Side-chain substitutions in a minibinder against a diatom cullin protein

Target, a cullin N-terminal domain-containing protein from Phaeodactylum tricornutum: MLLELGRADFQANVYHEFETAFLSTTLEFYQQDSLSFLSNNTASDYVAKAASRLEAEARRAKSLQLPVTAEGPLLATLETEWIQRHSRVLVDMEPSGFSAMLQDDTKVQSLRDIYDLFVRVLSSVDHLREALAARIKQDGVALVQDQEKGASDPSAFCRGVLVMKA

Starting minibinder, 76 residues: SPPPSEANKEIAELFEKIVELFMNKGIDPAEAKAEFKELLRELAKAMKKRGVSPKATAQVIKALEKKYPFSILLRQ

Folding the sequences together gives this model.
């Protein structure tokens, strides 16, 4: 009985060490892979790739019947390395980032896609809100300036609000 | 009629209220949508005071509703 309890403790320690090593190796892979992809692709392509990887990781964990303790950390690691770590870059990058999408009325689906990704990590949604707030303030300034110059041309304002870049 | 600077100040203040609405993380999405619509109605009134035609005002309001992905950011 005491020897069997000692063996159970040994087996539990081995599983913990394996799980820890697996998560650490996975983290390093996601860090390198996410940076490489971001450097070579548009923000929209990156968002689609991240969503695809999250779906694939969830399916693989379910298919392998991994313990709940292993499934959660894998998805959290992927969310951290692919969403949270690069969230400011994905907002600010030119010409494809979220702030640039706000200026292009053909990018409505891209706006939805980046939001649907970012809601997995709520702190990343704050960067989207900040970018939107900055644009709203800019639109207000543009509308006021258009009216002060005596122009009542709504086409000029609509171009400034919808399609013209700052 | 009032000077354009007073009407423009009112317009700028309404855009600041729209910003405050979107930065309010705790607001119910349906309430936020209703508040946004009310702010746009007030913006239309302020534009009328400024001398903007009803057609131009409607175009601006429609453009703002399209540009601000309101429902996306208020789903949390």
């Amino acid at each position: 009985m005491l020897l069997e309890l000692g063996r159970a403790d040994f087996q539990a320690n081995v599983y913990h060490e394996f799980e820890t090593a697996f998560l650490s190796t996975t983290l390093e892979f996601y860090q390198q892979d996410s940076l490489s992809f971001l450097s070579n692709n548009t923000a929209s392509d990156y968002v689609a790739k991240a969503a695809s990887r999250l779906e694939a990781e969830a399916r693989r964990a379910k298919s392998l019947q991994l313990p709940v303790t292993a499934e959660g950390p894998l998805l959290a690691t992927l969310e951290t390395e692919w969403i949270q770590r690069h969230s400011r870059v994905l907002v600010d990058m030119e010409p494809s980032g979220f702030s640039a999408m706000l200026q292009d009325d053909t990018k409505v689906q891209s706006l939805r896609d980046i939001y649907d990704l970012f809601v997995r990590v709520l702190s990343s949604v704050d960067h989207l809100r900040e970018a939107l707030a900055a644009r709203i303030k800019q639109d207000g300034v543009a509308l006021v300036q258009d009216q002060e110059k005596g122009a009542s041309d709504p086409s000029a304002f609509c171009r400034g609000v919808l399609v013209m870049k700052a | 009629s009032p000077p354009p600077s007073e009407a423009n100040k009112e317009i700028a203040e309404l855009f600041e209220k729209i910003v405050e609405l979107f930065m309010n993380k705790g607001i119910d999405p349906a309430e936020a949508k209703a508040e946004f619509k009310e702010l746009l109605r007030e913006l239309a009134k302020a534009m009328k005071k400024r001398g903007v035609s009803p057609k131009a005002t409607a175009q601006v309001i429609k453009a703002l509703e399209k540009k601000y992905p309101f429902s996306i950011l208020l789903r949390q």

The site was mostly helical. Binder helices 1 and 3 covered target Leu132, Ile136, Leu143 and Phe157, a hydrophobic stretch accompanied by charged residues such as Asp105, Arg129 and Asp139. All structures and binding effects described here were computed, not measured. Each trial began from the best design so far, called the parent sequence.

Trial 1 made Val52Phe in a binder loop, where valine only grazed target Gln147. With it in place, the target was predicted to be engaged better, and the substitution was kept. Phenylalanine lay against target Leu143 and Gln147, and the binder shifted, bringing its Phe15 onto target Phe157. The ring probably covered surface beyond valine's reach.

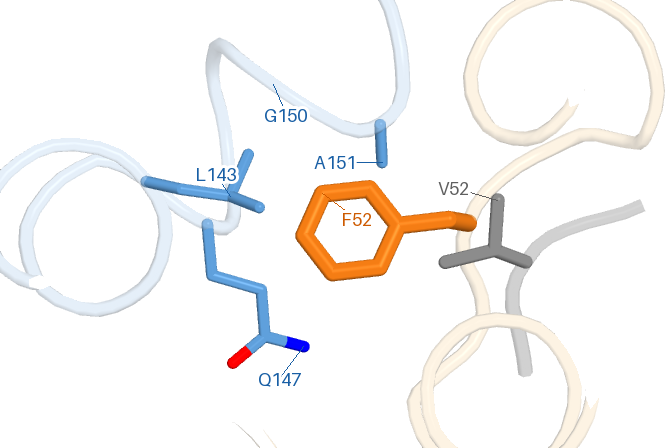
Val52Phe near target Leu143 and Gln147, with the old side chain gray, the new one orange and target residues blue. The close-ups each come from a single predicted structure, whose polar contacts are dashed; the description keeps to bonds found in a majority of the models.

Trial 2 made Lys66Arg in helix 3, where lysine formed a salt bridge with target Asp105. This rendered the modelled binder stickier and was carried forward. Arginine kept the bridge and also rested against Asp105, suggesting that its broad guanidinium group suited the aspartate better.

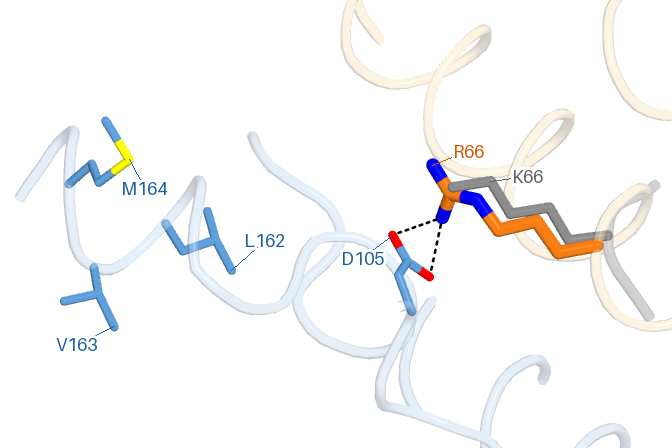
Lys66Arg beside target Asp105.

Trial 3 made Val60Phe in helix 3, replacing a valine that touched target Leu143, Pro154 and Phe157. The variant was expected to bind far less avidly than the parent sequence. Of those partners, phenylalanine retained only Leu143, and the binder moved, separating its Lys67 from target Gln103 and Ile136. The ring was probably too bulky here.

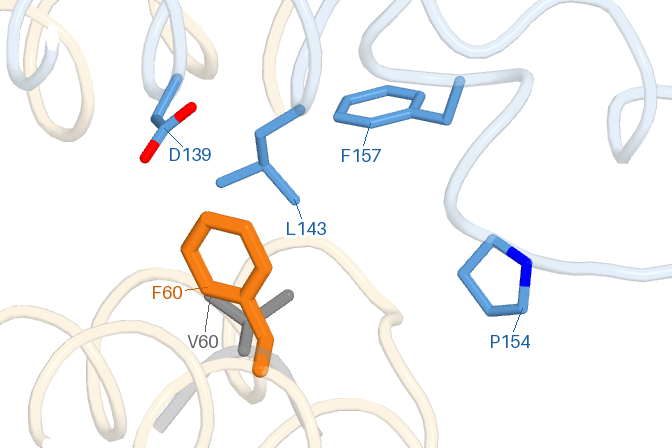
Val60Phe among target Leu143, Pro154 and Phe157.

Trial 4 combined Thr57Ile/Phe70Val/Leu73Met in helix 3. Thr57 had no lasting target contact, Phe70 touched target Phe98, Leu111 and Tyr115, and Leu73 met Tyr115 through packing and a backbone hydrogen bond. Afterward the predicted affinity was higher, and all three entered the parent sequence. Ile57 stayed off the target, Val70 met target Leu102, and Met73 added target Arg112 while preserving both Tyr115 interactions. Methionine's reach or valine's compactness may have helped, but neither was tested alone.

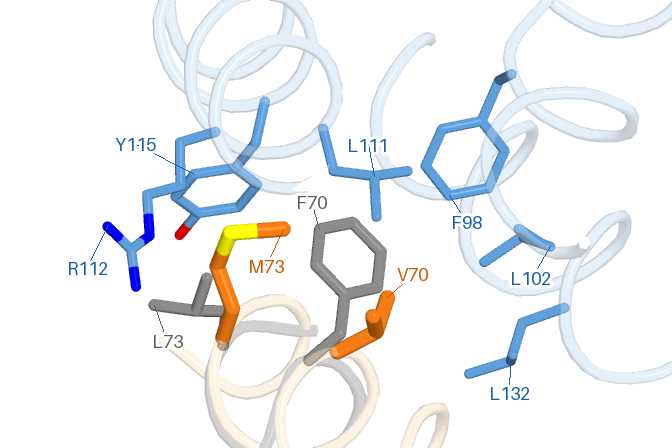
Phe70Val/Leu73Met with target Phe98, Leu102, Leu111, Arg112 and Tyr115.

Trial 5 made Ala63Val/Leu64Phe/Val70Ile in helix 3. Ala63 touched target Phe157, Leu64 brushed Ile136, and Val70 met Leu102. With these in place, computed engagement was far worse. Val63 now met target Val161, Phe64 leaned on Ile136, and Ile70 reached Leu111 and Leu132. The added bulk may have crowded the helix, though this trial could not apportion the loss.

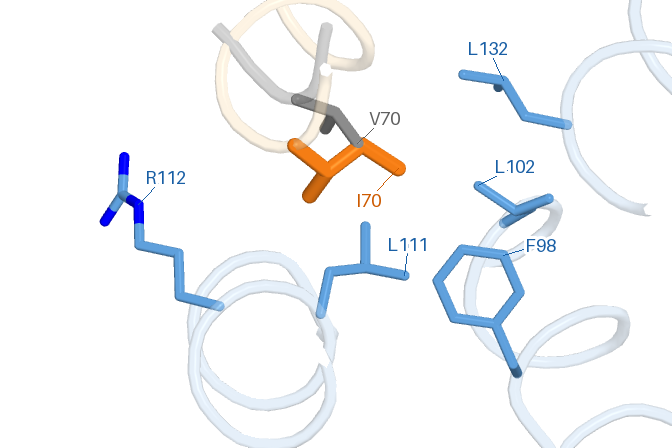
Val70Ile with target Leu102, Leu111 and Leu132.

Trial 6 made Met23Thr in helix 1, where methionine lay across target Arg129, Leu132 and Ala133. This left the binder less sticky in the prediction. Threonine merely skimmed Arg129 and Ala133 and lost Leu132, probably being too short and polar to replace methionine.

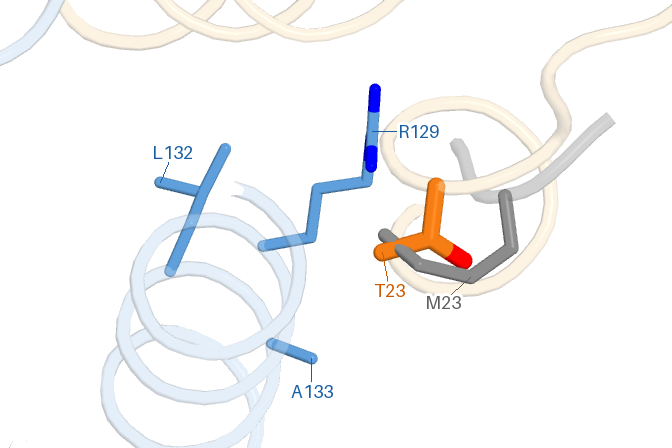
Met23Thr facing target Arg129, Leu132 and Ala133.

Trial 7 made Asn8Arg in helix 1, where asparagine touched target Val144 and hydrogen-bonded to Glu148. The variant was predicted to bind about as well as the parent sequence, which was retained. Arginine kept both neighbours and exchanged the hydrogen bond for a salt bridge, apparently an even trade.

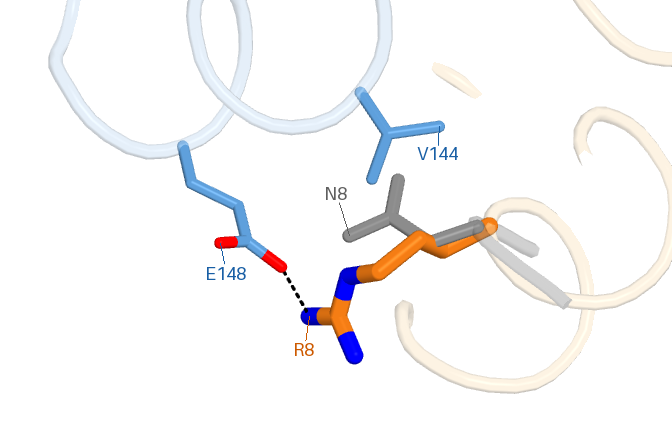
Asn8Arg beside target Val144 and Glu148.

Trial 8 combined Asn8Arg/Lys25Gln/Arg50Ala. Asn8 met target Val144 and Glu148, loop residue Lys25 lay against the similarly charged target Arg129, and Arg50 in helix 2 touched target Gln147. Afterward the computed affinity was about the same, and none was kept. Arg8 added Gln147 but formed no salt bridge, Gln25 stayed against Arg129, and Ala50 scarcely reached Gln147. Relief of charge repulsion may have offset lost packing, or each change may have mattered little.

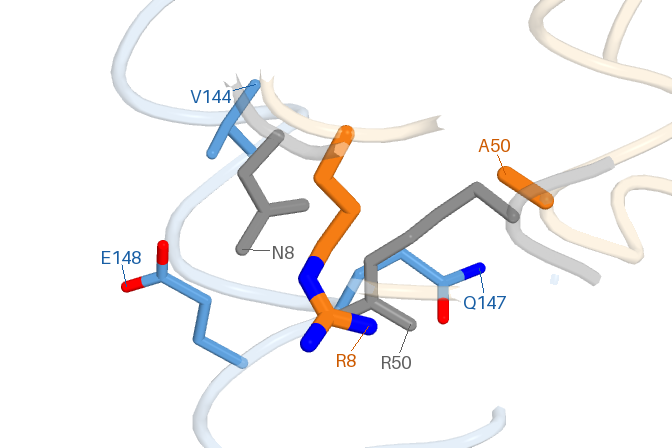
Asn8Arg/Arg50Ala with target Val144, Gln147 and Glu148.

Trial 9 made Ala63Arg at the helix 3 contact with target Phe157. With arginine in place, modelled engagement roughly matched that of the parent sequence, which stood. Arginine gave up Phe157 for glancing contacts with target Gln103, Asp139, Gly160 and Val161. Its flexibility probably let it fit without adding much.

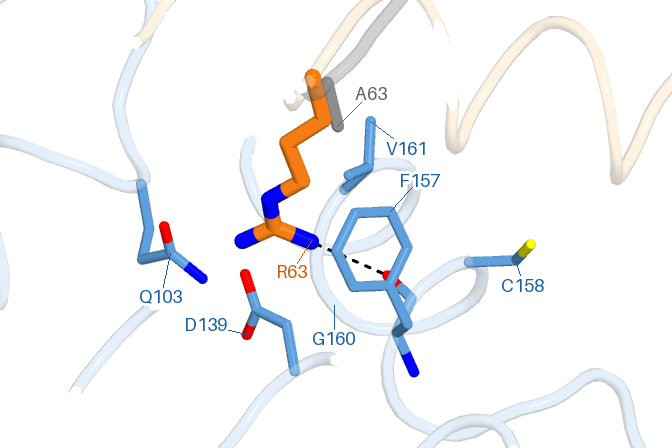
Ala63Arg among target Gln103, Asp139, Phe157 and Val161.

Trial 10 made Lys62Arg at a helix 3 position without a consistent target partner. It made the binder neither more nor less sticky in the prediction and was dropped. Arginine found no partner either, which likely explained the indifference.

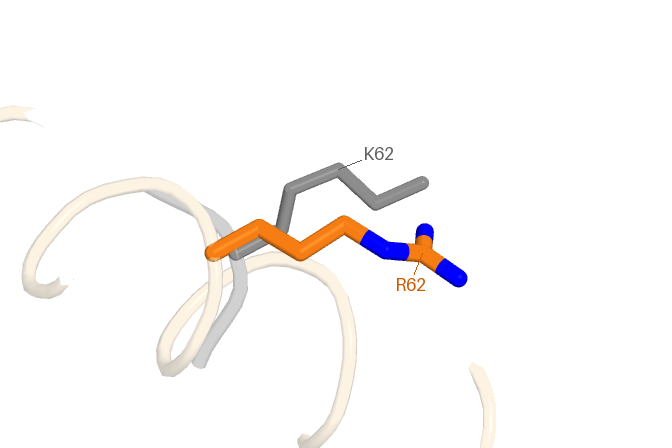
Lys62Arg, with no target residue near enough to draw.

Trial 11 made Ala56Gln in helix 3, where alanine touched target Pro154. The variant was expected to bind about as avidly as the parent sequence and was not adopted. Glutamine held no stable contact, suggesting that alanine's contribution had been small.

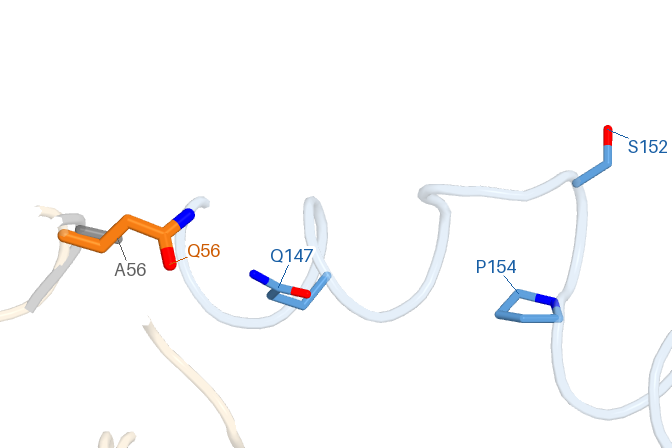
Ala56Gln near target Gln147, Ser152 and Pro154.

Trial 12 combined Phe52Leu/Lys55Gly/Ala63Val. Loop residue Phe52 covered target Leu143 and Gln147; in helix 3, Lys55 had no regular partner and Ala63 touched target Phe157. After these substitutions, predicted affinity was far lower. Leu52 exchanged Leu143 for target Pro154, Gly55 remained unengaged, and Val63 moved to target Cys158. Binder Met47 and Val60 also lost Leu143. Uncovering that leucine was a plausible cause, although glycine and valine could also have weakened the helix.

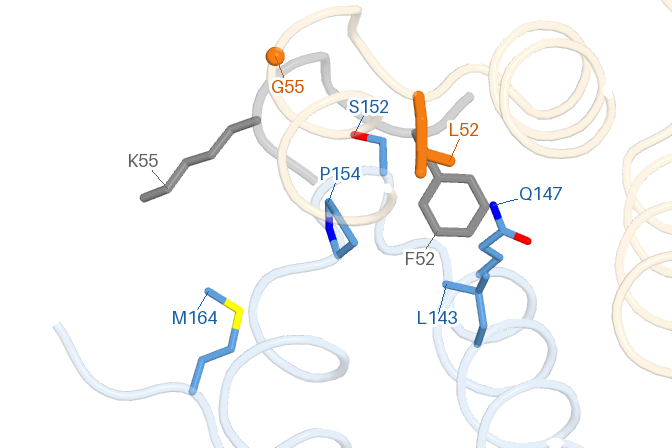
Phe52Leu/Lys55Gly with target Leu143, Gln147 and Pro154.

Trial 13 made Ser71Asn in helix 3, where serine lightly touched target Leu132. With asparagine there, the target was predicted to be engaged worse. Its own contact remained just as faint and offered no explanation. The cost may have been indirect: binder Phe22 replaced Met23 against Leu132, and binder Asn8 lost its hydrogen bond to target Glu148.

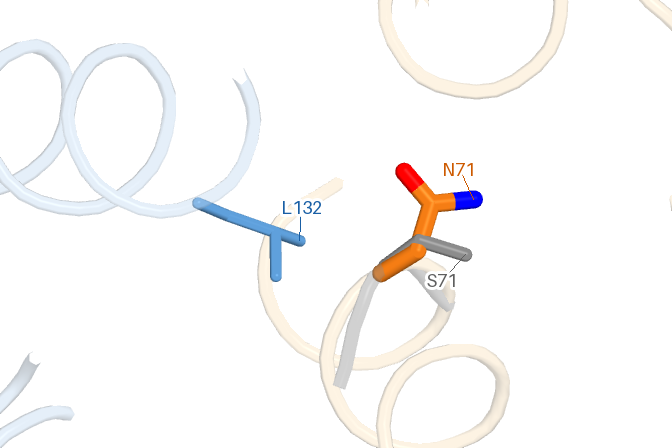
Ser71Asn next to target Leu132.

Trial 14 combined Ile11Leu/Ala56Leu/Lys67Tyr across helices 1 and 3. Ile11 touched target Val144 and Ala56 touched Pro154. Lys67 lay along target Leu132 and Ile136, with a hydrogen bond to Gln103 and a salt bridge to Asp139. The set left the modelled binder about equally sticky and was not kept. Leu11 loosened from Val144, Leu56 added target Cys158, and Tyr67 hydrogen-bonded to Asp139 while adding target Leu102 and Arg135. Broader packing may have balanced the lost salt bridge and Gln103 bond.

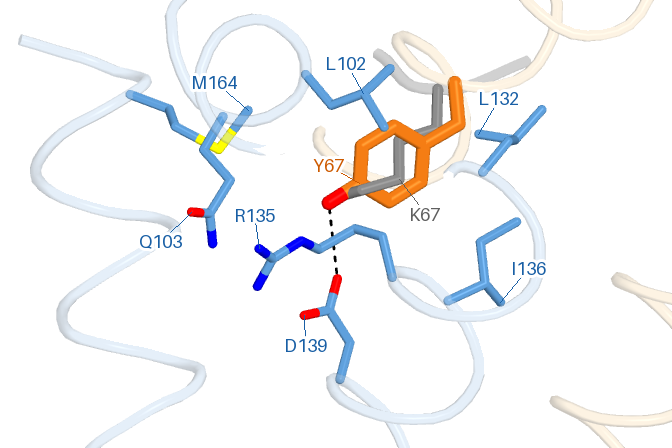
Lys67Tyr among target Leu102, Gln103, Leu132, Arg135, Ile136 and Asp139.

Trial 15 made Val70Ile alone, at the helix 3 contact with target Leu102. The variant was predicted to bind far less avidly, so this substitution could have sufficed for the loss in trial 5. Isoleucine kept Leu102 and added target Leu111, which the original phenylalanine had also touched. Valine may simply have fitted best, but the contacts did not explain so large a penalty.

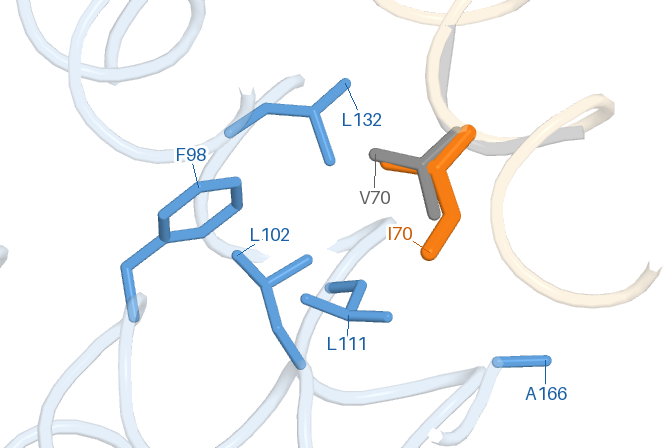
Val70Ile with target Phe98, Leu102, Leu111 and Leu132.

The best design came from trial 4 and carried Val52Phe/Thr57Ile/Lys66Arg/Phe70Val/Leu73Met. It was predicted to bind far better than the start, with a confidently modelled interface.

Final sequence: SPPPSEANKEIAELFEKIVELFMNKGIDPAEAKAEFKELLRELAKAMKKRGFSPKAIAQVIKALERKYPVSIMLRQ

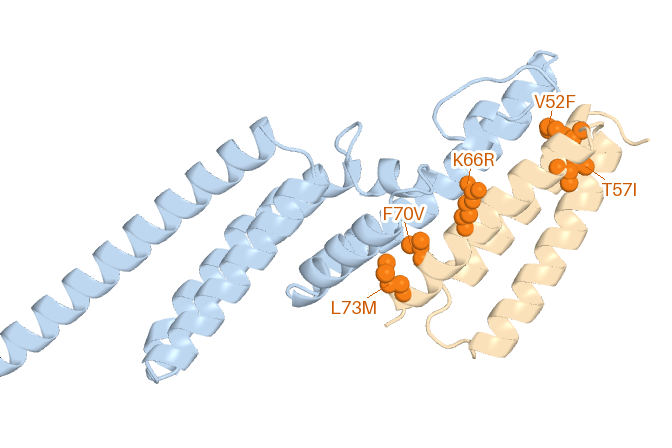
The final complex, with the target pale blue, the binder pale orange and side chains differing from the start as orange spheres.

Overall, the predictions favored closely fitted hydrophobic side chains: binder Phe15, Val19, Phe22 and a long Met23 around target Leu132 and Ile136, an aromatic Phe52 on Leu143, and a compact Val60 against Leu143 and Phe157. Binder Val70 met target Leu102, while Met73 and Leu74 lay against target Tyr115. Arginine was preferred to lysine at binder position 66, opposite target Asp105, whereas positions 8, 56 and 62 tolerated the substitutions tried without gain. The predictions argued against phenylalanine at 60, isoleucine at 70, threonine at 23 and asparagine at 71, and, less directly, against uncovering target Leu143.